The target is 1-acyl-sn-glycerol-3-phosphate acyltransferase from Clostridia.

Target sequence: MLYTIGKILFSIIFSLLFKWEITGAENIPDKGPLIICSNHISWWDPPLVGCSIKRRIYFMAKEELFKNPILGYILKAVGAFPIKRGEADRKAIRKSLEILEQAKVLGLFPEGTRSKTGELQKPEPGVALIALKSNAQILPVAIKGPYKLFKPVKVIVGKPYRLSYSGGKLTTQILQQYSKQIMEKIKLLLGT

Starting minibinder: SRPGESPKEEEDRKAVSILLNLIADILREEIDKGIANGELTGAEARVTLRLIRTLRRMAAALQ

A model of the two together, with the target as the first chain:
Amino acid sequence: MLYTIGKILFSIIFSLLFKWEITGAENIPDKGPLIICSNHISWWDPPLVGCSIKRRIYFMAKEELFKNPILGYILKAVGAFPIKRGEADRKAIRKSLEILEQAKVLGLFPEGTRSKTGELQKPEPGVALIALKSNAQILPVAIKGPYKLFKPVKVIVGKPYRLSYSGGKLTTQILQQYSKQIMEKIKLLLGT
Amino acid sequence: SRPGESPKEEEDRKAVSILLNLIADILREEIDKGIANGELTGAEARVTLRLIRTLRRMAAALQ
Repeated sequence: MLYTIGKILFSIIFSLLFKWEITGAENIPDKGPLIICSNHISWWDPPLVGCSIKRRIYFMAKEELFKNPILGYILKAVGAFPIKRGEADRKAIRKSLEILEQAKVLGLFPEGTRSKTGELQKPEPGVALIALKSNAQILPVAIKGPYKLFKPVKVIVGKPYRLSYSGGKLTTQILQQYSKQIMEKIKLLLGT
Repeated sequence: SRPGESPKEEEDRKAVSILLNLIADILREEIDKGIANGELTGAEARVTLRLIRTLRRMAAALQ
């Protein structure tokens, strides 16, 4: 109930106040495990992506946000789960893999943090680890902002694809290379 | 709780009330930024403030 109500409320807000535009929605797989990878520029990003994609999305959110009783309650009710920044968070990785094993949709921001400038940042290696271990399709999504009231914001959905690796042990360098490939696909969607 | 309301229904009702207030708070921040940047007209701010007021009234009614 709360997810559906939130989606309706945010869809109205984005349609009326942000002149919301979506392209490439036909690229979204109808079923199966899916990892949505998007750039991150604002608080508005999770609800914007959630409204743009018909499948329910489970997002990671900063652990600090769950410490607020009010916000933490809402985040849990919509299926968000906590992650610690700057380190491999084994609990968050395990939860991510559990979601994908259930053929659900996981939302990730490979940058790990919101970009203060709107420019793409260095990606976290954990995104590639989850993708490789789950063998889920990756759906690159670009958010073309900024978010300004009564100005357009655009969501561009790319084509799904899979990562594969057969060259031995997964090192941090290998994971960073795959994460950069994901970011390059997002960059191509942004058009520069 | 309200008569005939399950514990799950009560929890969801209160969660919707909380969500409406969070959205109102976020929109208020967007108005303040738009005014500070000179990018929001007075009419646009007034329309958004009316929406915020409505969201808060709905949230209060769901308490």

Everything said here about binding, structures and outcomes alike, is computed rather than measured.

## Trial 1: Ile18 to Tyr

Ile18, in the binder's first helix, lies against the target's Ile70 and Ile74. With Tyr there, the design is predicted to bind much more tightly and becomes the parent for subsequent substitutions. The ring meets Ile70 and Leu71, probably covering this nonpolar patch more fully, and binder Asp12 gains contact with target Tyr73.

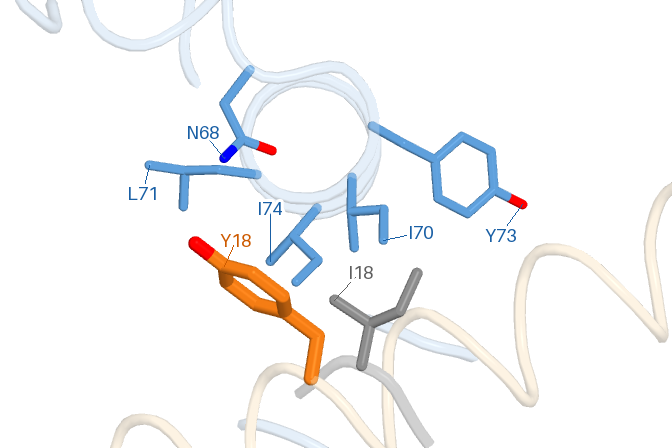
Ile18 to Tyr beside Ile70, Leu71 and Ile74, with the old side chain gray, the new one orange and target residues blue. The close-ups each come from a single predicted structure, whose polar contacts are dashed; the text follows the consensus of the predictions, so the two can differ.

## Trial 2: Glu30 to Asp, Glu39 to Lys

Binder Glu30 touches target Leu149, while Glu39, in the binder's loop, forms a salt bridge with target Lys148. The pair is predicted to be strongly deleterious and is dropped. Asp30 still reaches Leu149, but Lys39 puts a positive charge beside Lys148. Repulsion is a plausible cause, though shortening residue 30 may contribute.

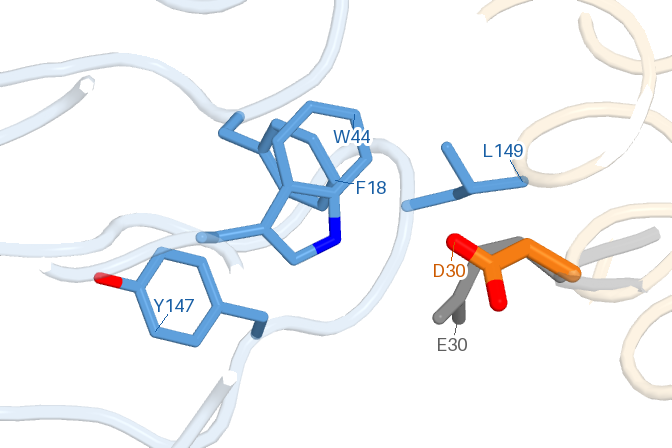
Glu30 to Asp near target Trp44 and Leu149.

## Trial 3: Pro7 to Glu, Tyr18 to Leu

The parent's Pro7 has no lasting target contact, whereas Tyr18 covers target Ile70 and Leu71. The variant is far inferior by the score, so the parent stays. Glu7 finds no stable partner, and Leu18 touches target Ile70 and Ile74, as isoleucine does. Losing the ring is the likelier cause.

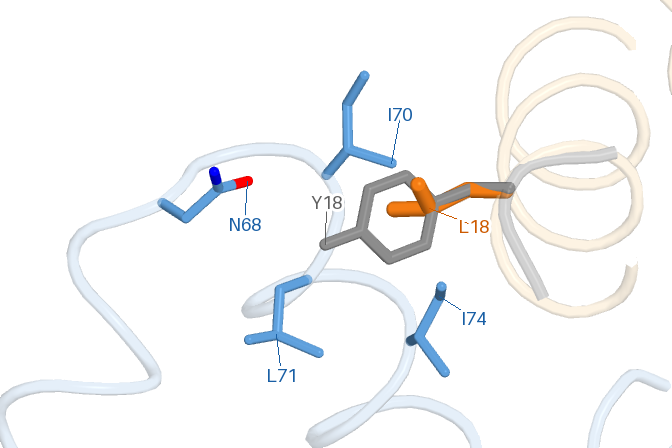
Tyr18 to Leu beside target Ile70, Leu71 and Ile74.

## Trial 4: Ala15 to Arg, Glu30 to Asp

Binder Ala15 nestles among target Leu2, Tyr73 and Ile74, and Glu30 meets target Leu149. Predicted to bind much more weakly, this design is set aside. It cannot be placed reliably on the target, so its contacts are unknown. A long, charged arginine may not fit alanine's nonpolar niche, although Asp30 could share the blame.

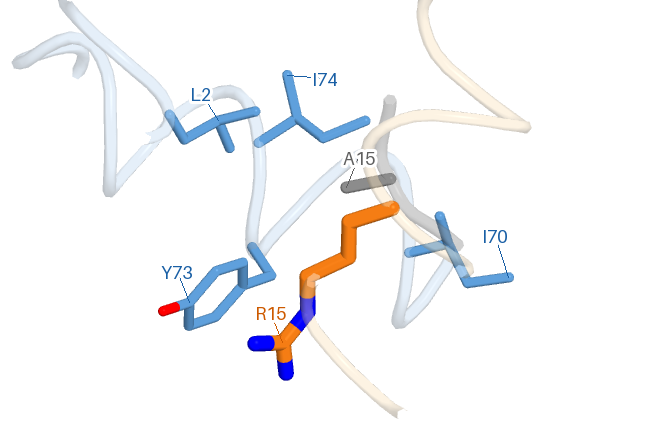
Ala15 to Arg with target Leu2, Tyr73 and Ile74.

## Trial 5: Glu11 to Met, Ile26 to Met

In the binder's first helix, Glu11 rests on target Tyr73, and Ile26 on target Trp43 and Trp44. Together the substitutions are predicted to be beneficial, and both enter the parent. The methionines keep those partners. Binder Leu27 gains target Ile13 and Glu30 gains target Phe18 and Trp44, while Val16 loses target Ile5. Flexible, nonpolar methionine may mould itself better to aromatic rings, but neither substitution can be credited alone.

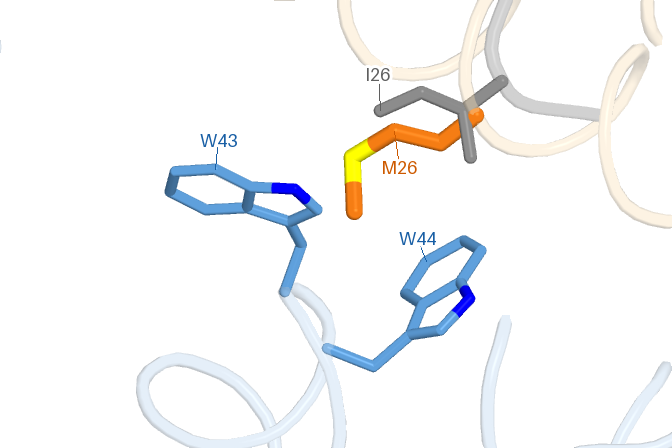
Ile26 to Met against target Trp43 and Trp44.

## Trial 6: Lys14 to Ala, Ala15 to Trp

Binder Lys14 grazes target Ile70, while Ala15 sits among target Leu2, Tyr73 and Ile74. The combination is predicted to be highly deleterious and is not kept. Ala14 contacts Ile70, but Trp15 trades Tyr73 for target Ile5, and binder Asp12 also loses Tyr73. Taken with the arginine variant, this suggests little room at position 15, though neither substitution is tested alone.

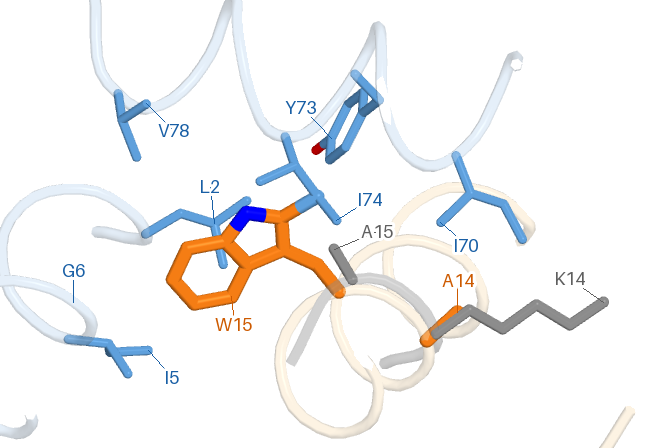
Ala15 to Trp and Lys14 to Ala near target Leu2, Ile5, Ile70 and Tyr73.

## Trial 7: Ile23 to Val, Leu27 to Phe

The binder's Ile23 contacts target Leu9, Phe10 and Ile13, and its Leu27 contacts target Ile13, Leu17 and Trp44. The variant is predicted to bind more weakly, and the parent stands. Phe27 adds target Leu149, but Val23 keeps only Phe10, and binder Leu20 loses Leu9. Lost packing at 23, crowding at 27, or both may be responsible.

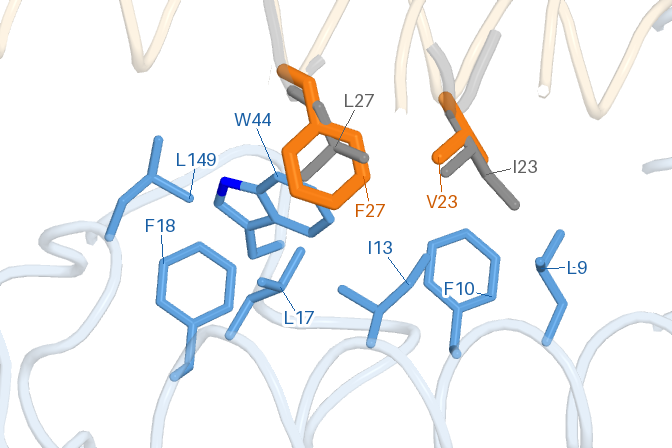
Leu27 to Phe and Ile23 to Val beside target Phe10, Ile13, Leu17 and Trp44.

## Trial 8: Met11 to Glu, Glu30 to Asp

Binder Met11 lies on target Tyr73; Glu30 touches target Phe18, Trp44 and Leu149 and hydrogen-bonds to Trp44. This design is inferior by the score and is discarded. Glu11 still meets Tyr73, and Asp30 retains the hydrogen bond and Leu149 but loses its aromatic packing. Shorter reach at 30 or restored charge at 11 could explain the decline.

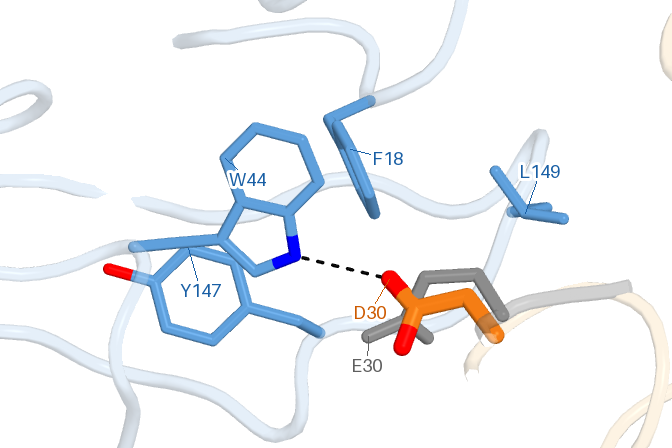
Glu30 to Asp among target Phe18, Trp44 and Leu149.

## Trial 9: Leu27 to Val, Leu51 to Val

Binder Leu27 meets target Ile13, Leu17 and Trp44, while Leu51, in the binder's second helix, only brushes Ile13 and Leu17. The double variant is predicted to bind more tightly and becomes the parent. Val27 gives up Trp44, and Val51 settles against Leu17. Binder Val16 and Ile31 gain target Ile5 and Leu149 respectively, although Leu19 loses target Phe10. The smaller side chains may together let the helices seat better.

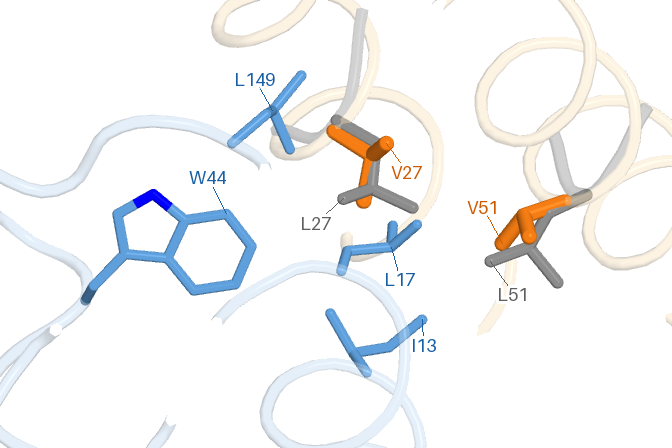
Leu27 to Val and Leu51 to Val near target Ile13 and Leu17.

## Trial 10: Ile31 to Phe, Glu44 to Asn

Binder Ile31 and Glu44 touch Leu149 and Phe150, respectively, in a target loop. The substitutions are predicted to be neutral and are not retained. Phe31 hardly reaches Leu149, and Asn44 keeps Phe150, suggesting that this contact needs no charge.

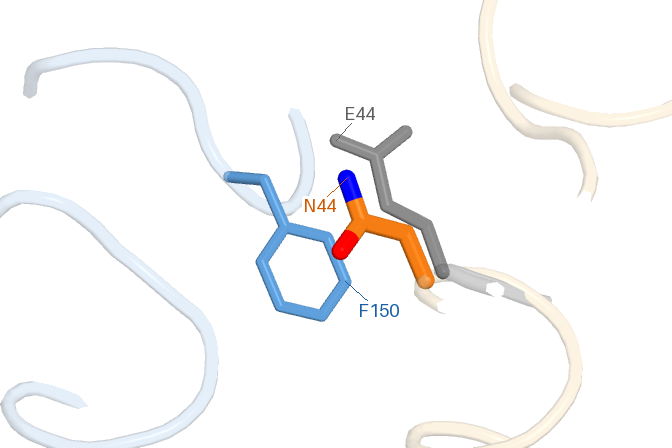
Glu44 to Asn beside target Phe150.

## Trial 11: Arg2 to Leu, Asp12 to Asn

Binder Arg2 has no consistent target partner; Asp12 touches target Met1 and Tyr73, hydrogen-bonding to the latter. The variant is comparable by the score, leaving the parent in place. Binder Leu2 remains unengaged, and Asn12 preserves both contacts and the hydrogen bond, which probably explains the tie.

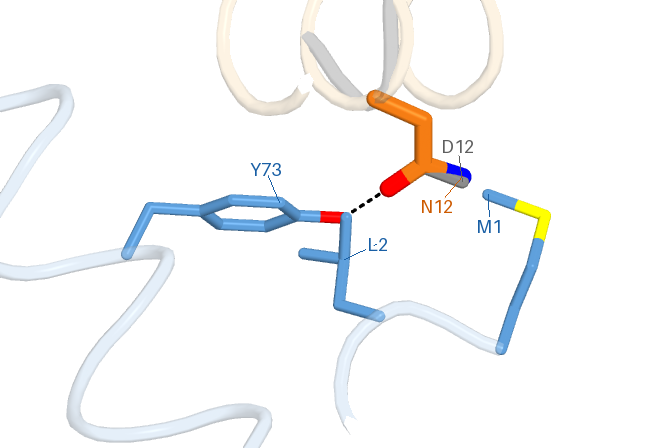
Asp12 to Asn near target Met1 and Tyr73.

## Trial 12: Lys8 to Glu, Val47 to Phe

Binder Lys8 skims target Tyr73, as Val47 does target Phe150. Predicted binding is about the same, and neither substitution is adopted. Glu8 stays peripheral, while Phe47 engages target Leu16, Leu17 and Phe150. Binder Val27 loses target Ile13, perhaps offsetting that gain.

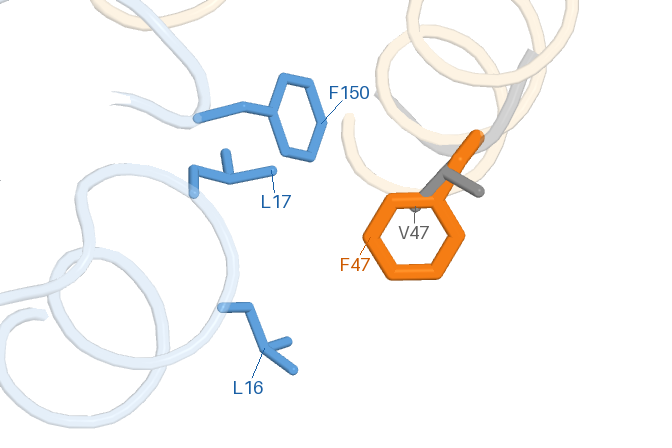
Val47 to Phe with target Leu16, Leu17 and Phe150.

## Trial 13: Val27 to Met

The parent's Val27 sits against target Ile13 and Leu17. Methionine is predicted to be deleterious, so valine stays. Met27 keeps both partners and binder Leu19 regains target Phe10, but binder Ile31 loses target Leu149 and Val51 loses Leu17. A larger residue here seems to hold its neighbours off the target, consistent with the leucine and phenylalanine variants.

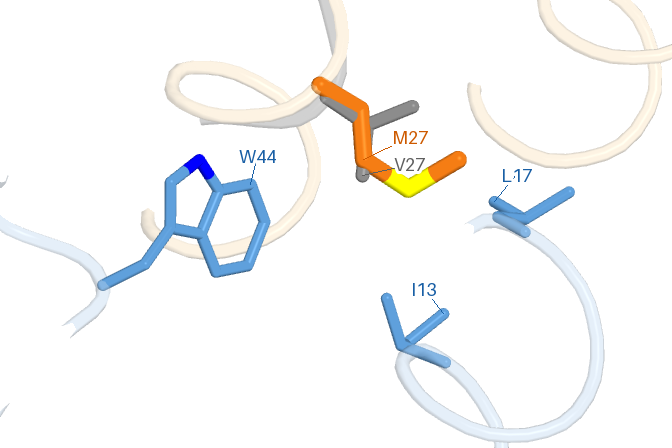
Val27 to Met beside target Ile13, Leu17 and Trp44.

## Trial 14: Arg2 to Trp, Asp25 to Ser

Neither Arg2 nor Asp25 of the binder makes persistent contact with the target. Replacing them is predicted to be neutral, and the parent is unchanged. Trp2 and Ser25 are equally unengaged, presumably lying outside the interface.

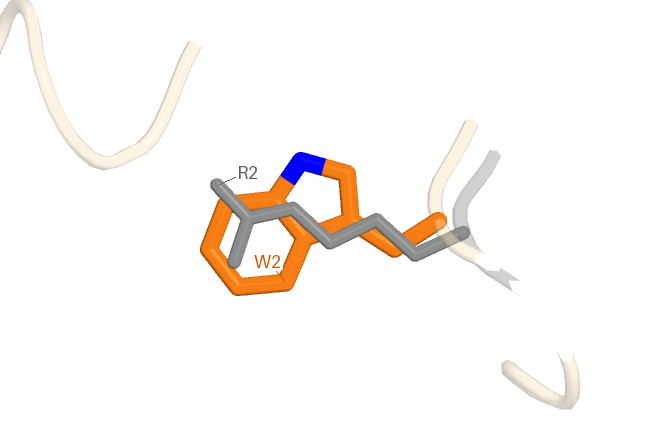
Arg2 to Trp, with no target residue near enough to draw.

## Trial 15: Asp12 to Lys, Met26 to Trp

Binder Asp12 touches target Met1 and hydrogen-bonds to target Tyr73; Met26 lies among target Phe10, Trp43 and Trp44. The design is predicted to bind far more weakly and is dropped. Lys12 loses the hydrogen bond and scarcely meets either partner. Trp26 exchanges Phe10 for target Phe18, Tyr147 and Leu149, while binder Ala15, Val16 and Val27 lose contacts along the target's N-terminal helix. Despite gains elsewhere, the bulky ring may displace the binder, though Lys12 may also be costly.

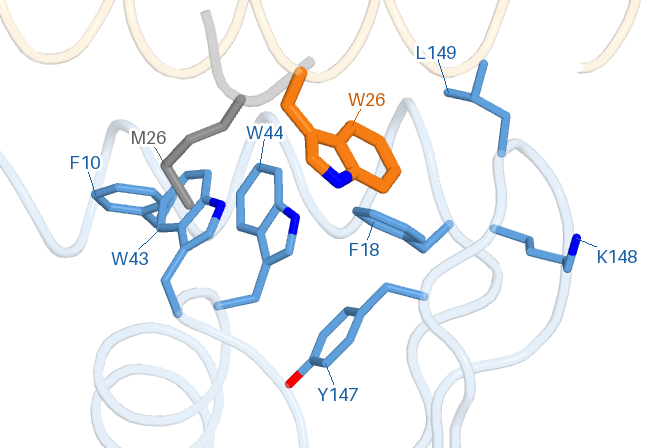
Met26 to Trp among target Phe18, Trp43, Trp44 and Tyr147.

## Trial 16: Lys8 to Phe, Glu30 to Leu

Binder Lys8 just reaches target Tyr73, and Glu30 contacts target Trp44 and Leu149, with a hydrogen bond to Trp44. By the score the variant matches the parent, which is retained. Phe8 remains marginal. Leu30 forfeits the hydrogen bond but adds target Phe18 and Tyr147, so nonpolar packing apparently compensates.

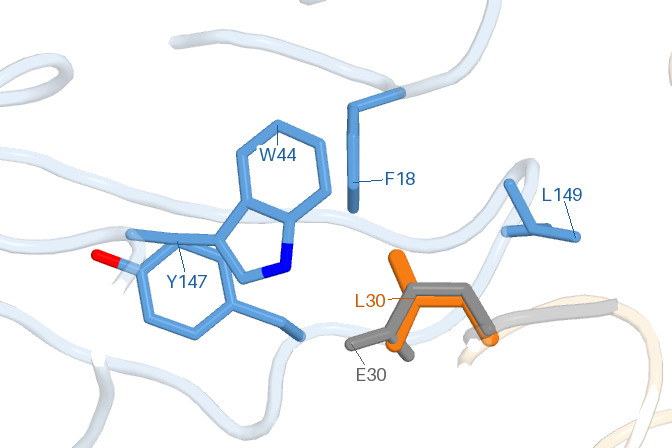
Glu30 to Leu among target Phe18, Trp44, Tyr147 and Leu149.

## Trial 17: Ile31 to Phe, Glu44 to Gln

Binder Ile31 rests on target Leu149, and Glu44 on target Phe150. This pair is predicted to be neutral and is not carried forward. Phe31 again makes only glancing contact, while Gln44 keeps Phe150. Both positions appear tolerant.

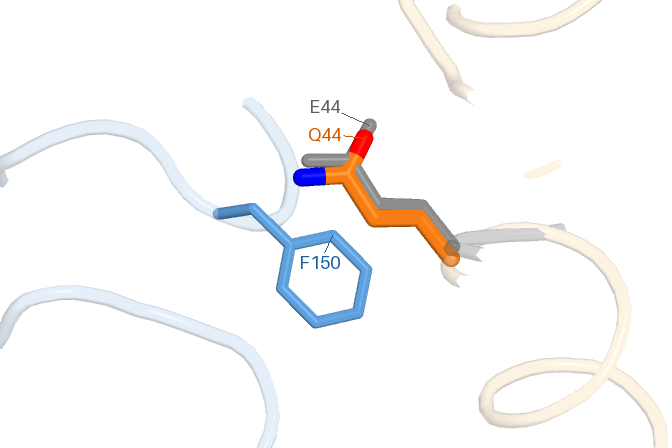
Glu44 to Gln beside target Phe150.

## Trial 18: Asp12 to Phe

Binder Asp12 contacts target Met1 and Tyr73, with a hydrogen bond to the tyrosine. The variant is predicted to bind about as tightly, and the parent remains. Phe12 leaves Tyr73 to lie on target Met1, Leu2 and Ile5, while binder Val16 loses Ile5. The new packing seems to balance the losses.

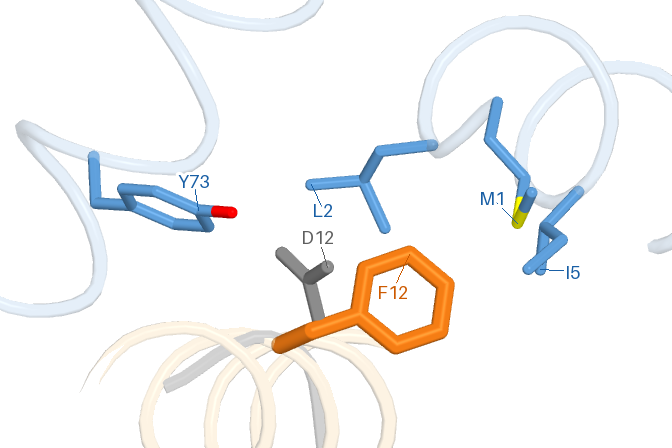
Asp12 to Phe near target Met1, Leu2, Ile5 and Tyr73.

## What the predictions favor

The best design comes from trial 9. It carries Glu11 to Met, Ile18 to Tyr, Ile26 to Met, Leu27 to Val and Leu51 to Val, and is predicted to bind far more tightly than the start, with a confidently modelled interface.

Final sequence: SRPGESPKEEMDRKAVSYLLNLIADMVREEIDKGIANGELTGAEARVTLRVIRTLRRMAAALQ

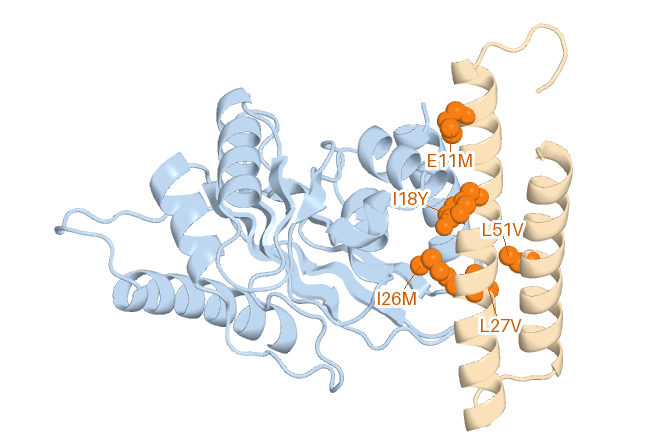
The final complex, with the target pale blue, the binder pale orange and side chains that differ from the start as orange spheres.

The predictions favor a largely nonpolar helical face with carefully matched side-chain sizes. The clearest preferences are tyrosine at binder position 18, against target Ile70, Leu71 and Ile74, and compact valine at 27, against target Ile13 and Leu17. Paired substitutions also support, in the binder, small Ala15, Ile23 and Val51, and flexible Met11 and Met26 against the target's aromatic rings.

Near the target's loops, they favor an acidic binder residue 39 opposite target Lys148, and glutamate or leucine at 30 beside target Trp44. Binder position 12 accepts either hydrogen bonding or aromatic packing, and positions 2, 8, 25, 31, 44 and 47 tolerate the substitutions tried. The predictions disfavor extra bulk at 27 and, on evidence from pairs only, large residues at 15, leucine at 18, tryptophan at 26, aspartate at 30, and lysine at 12 or 39.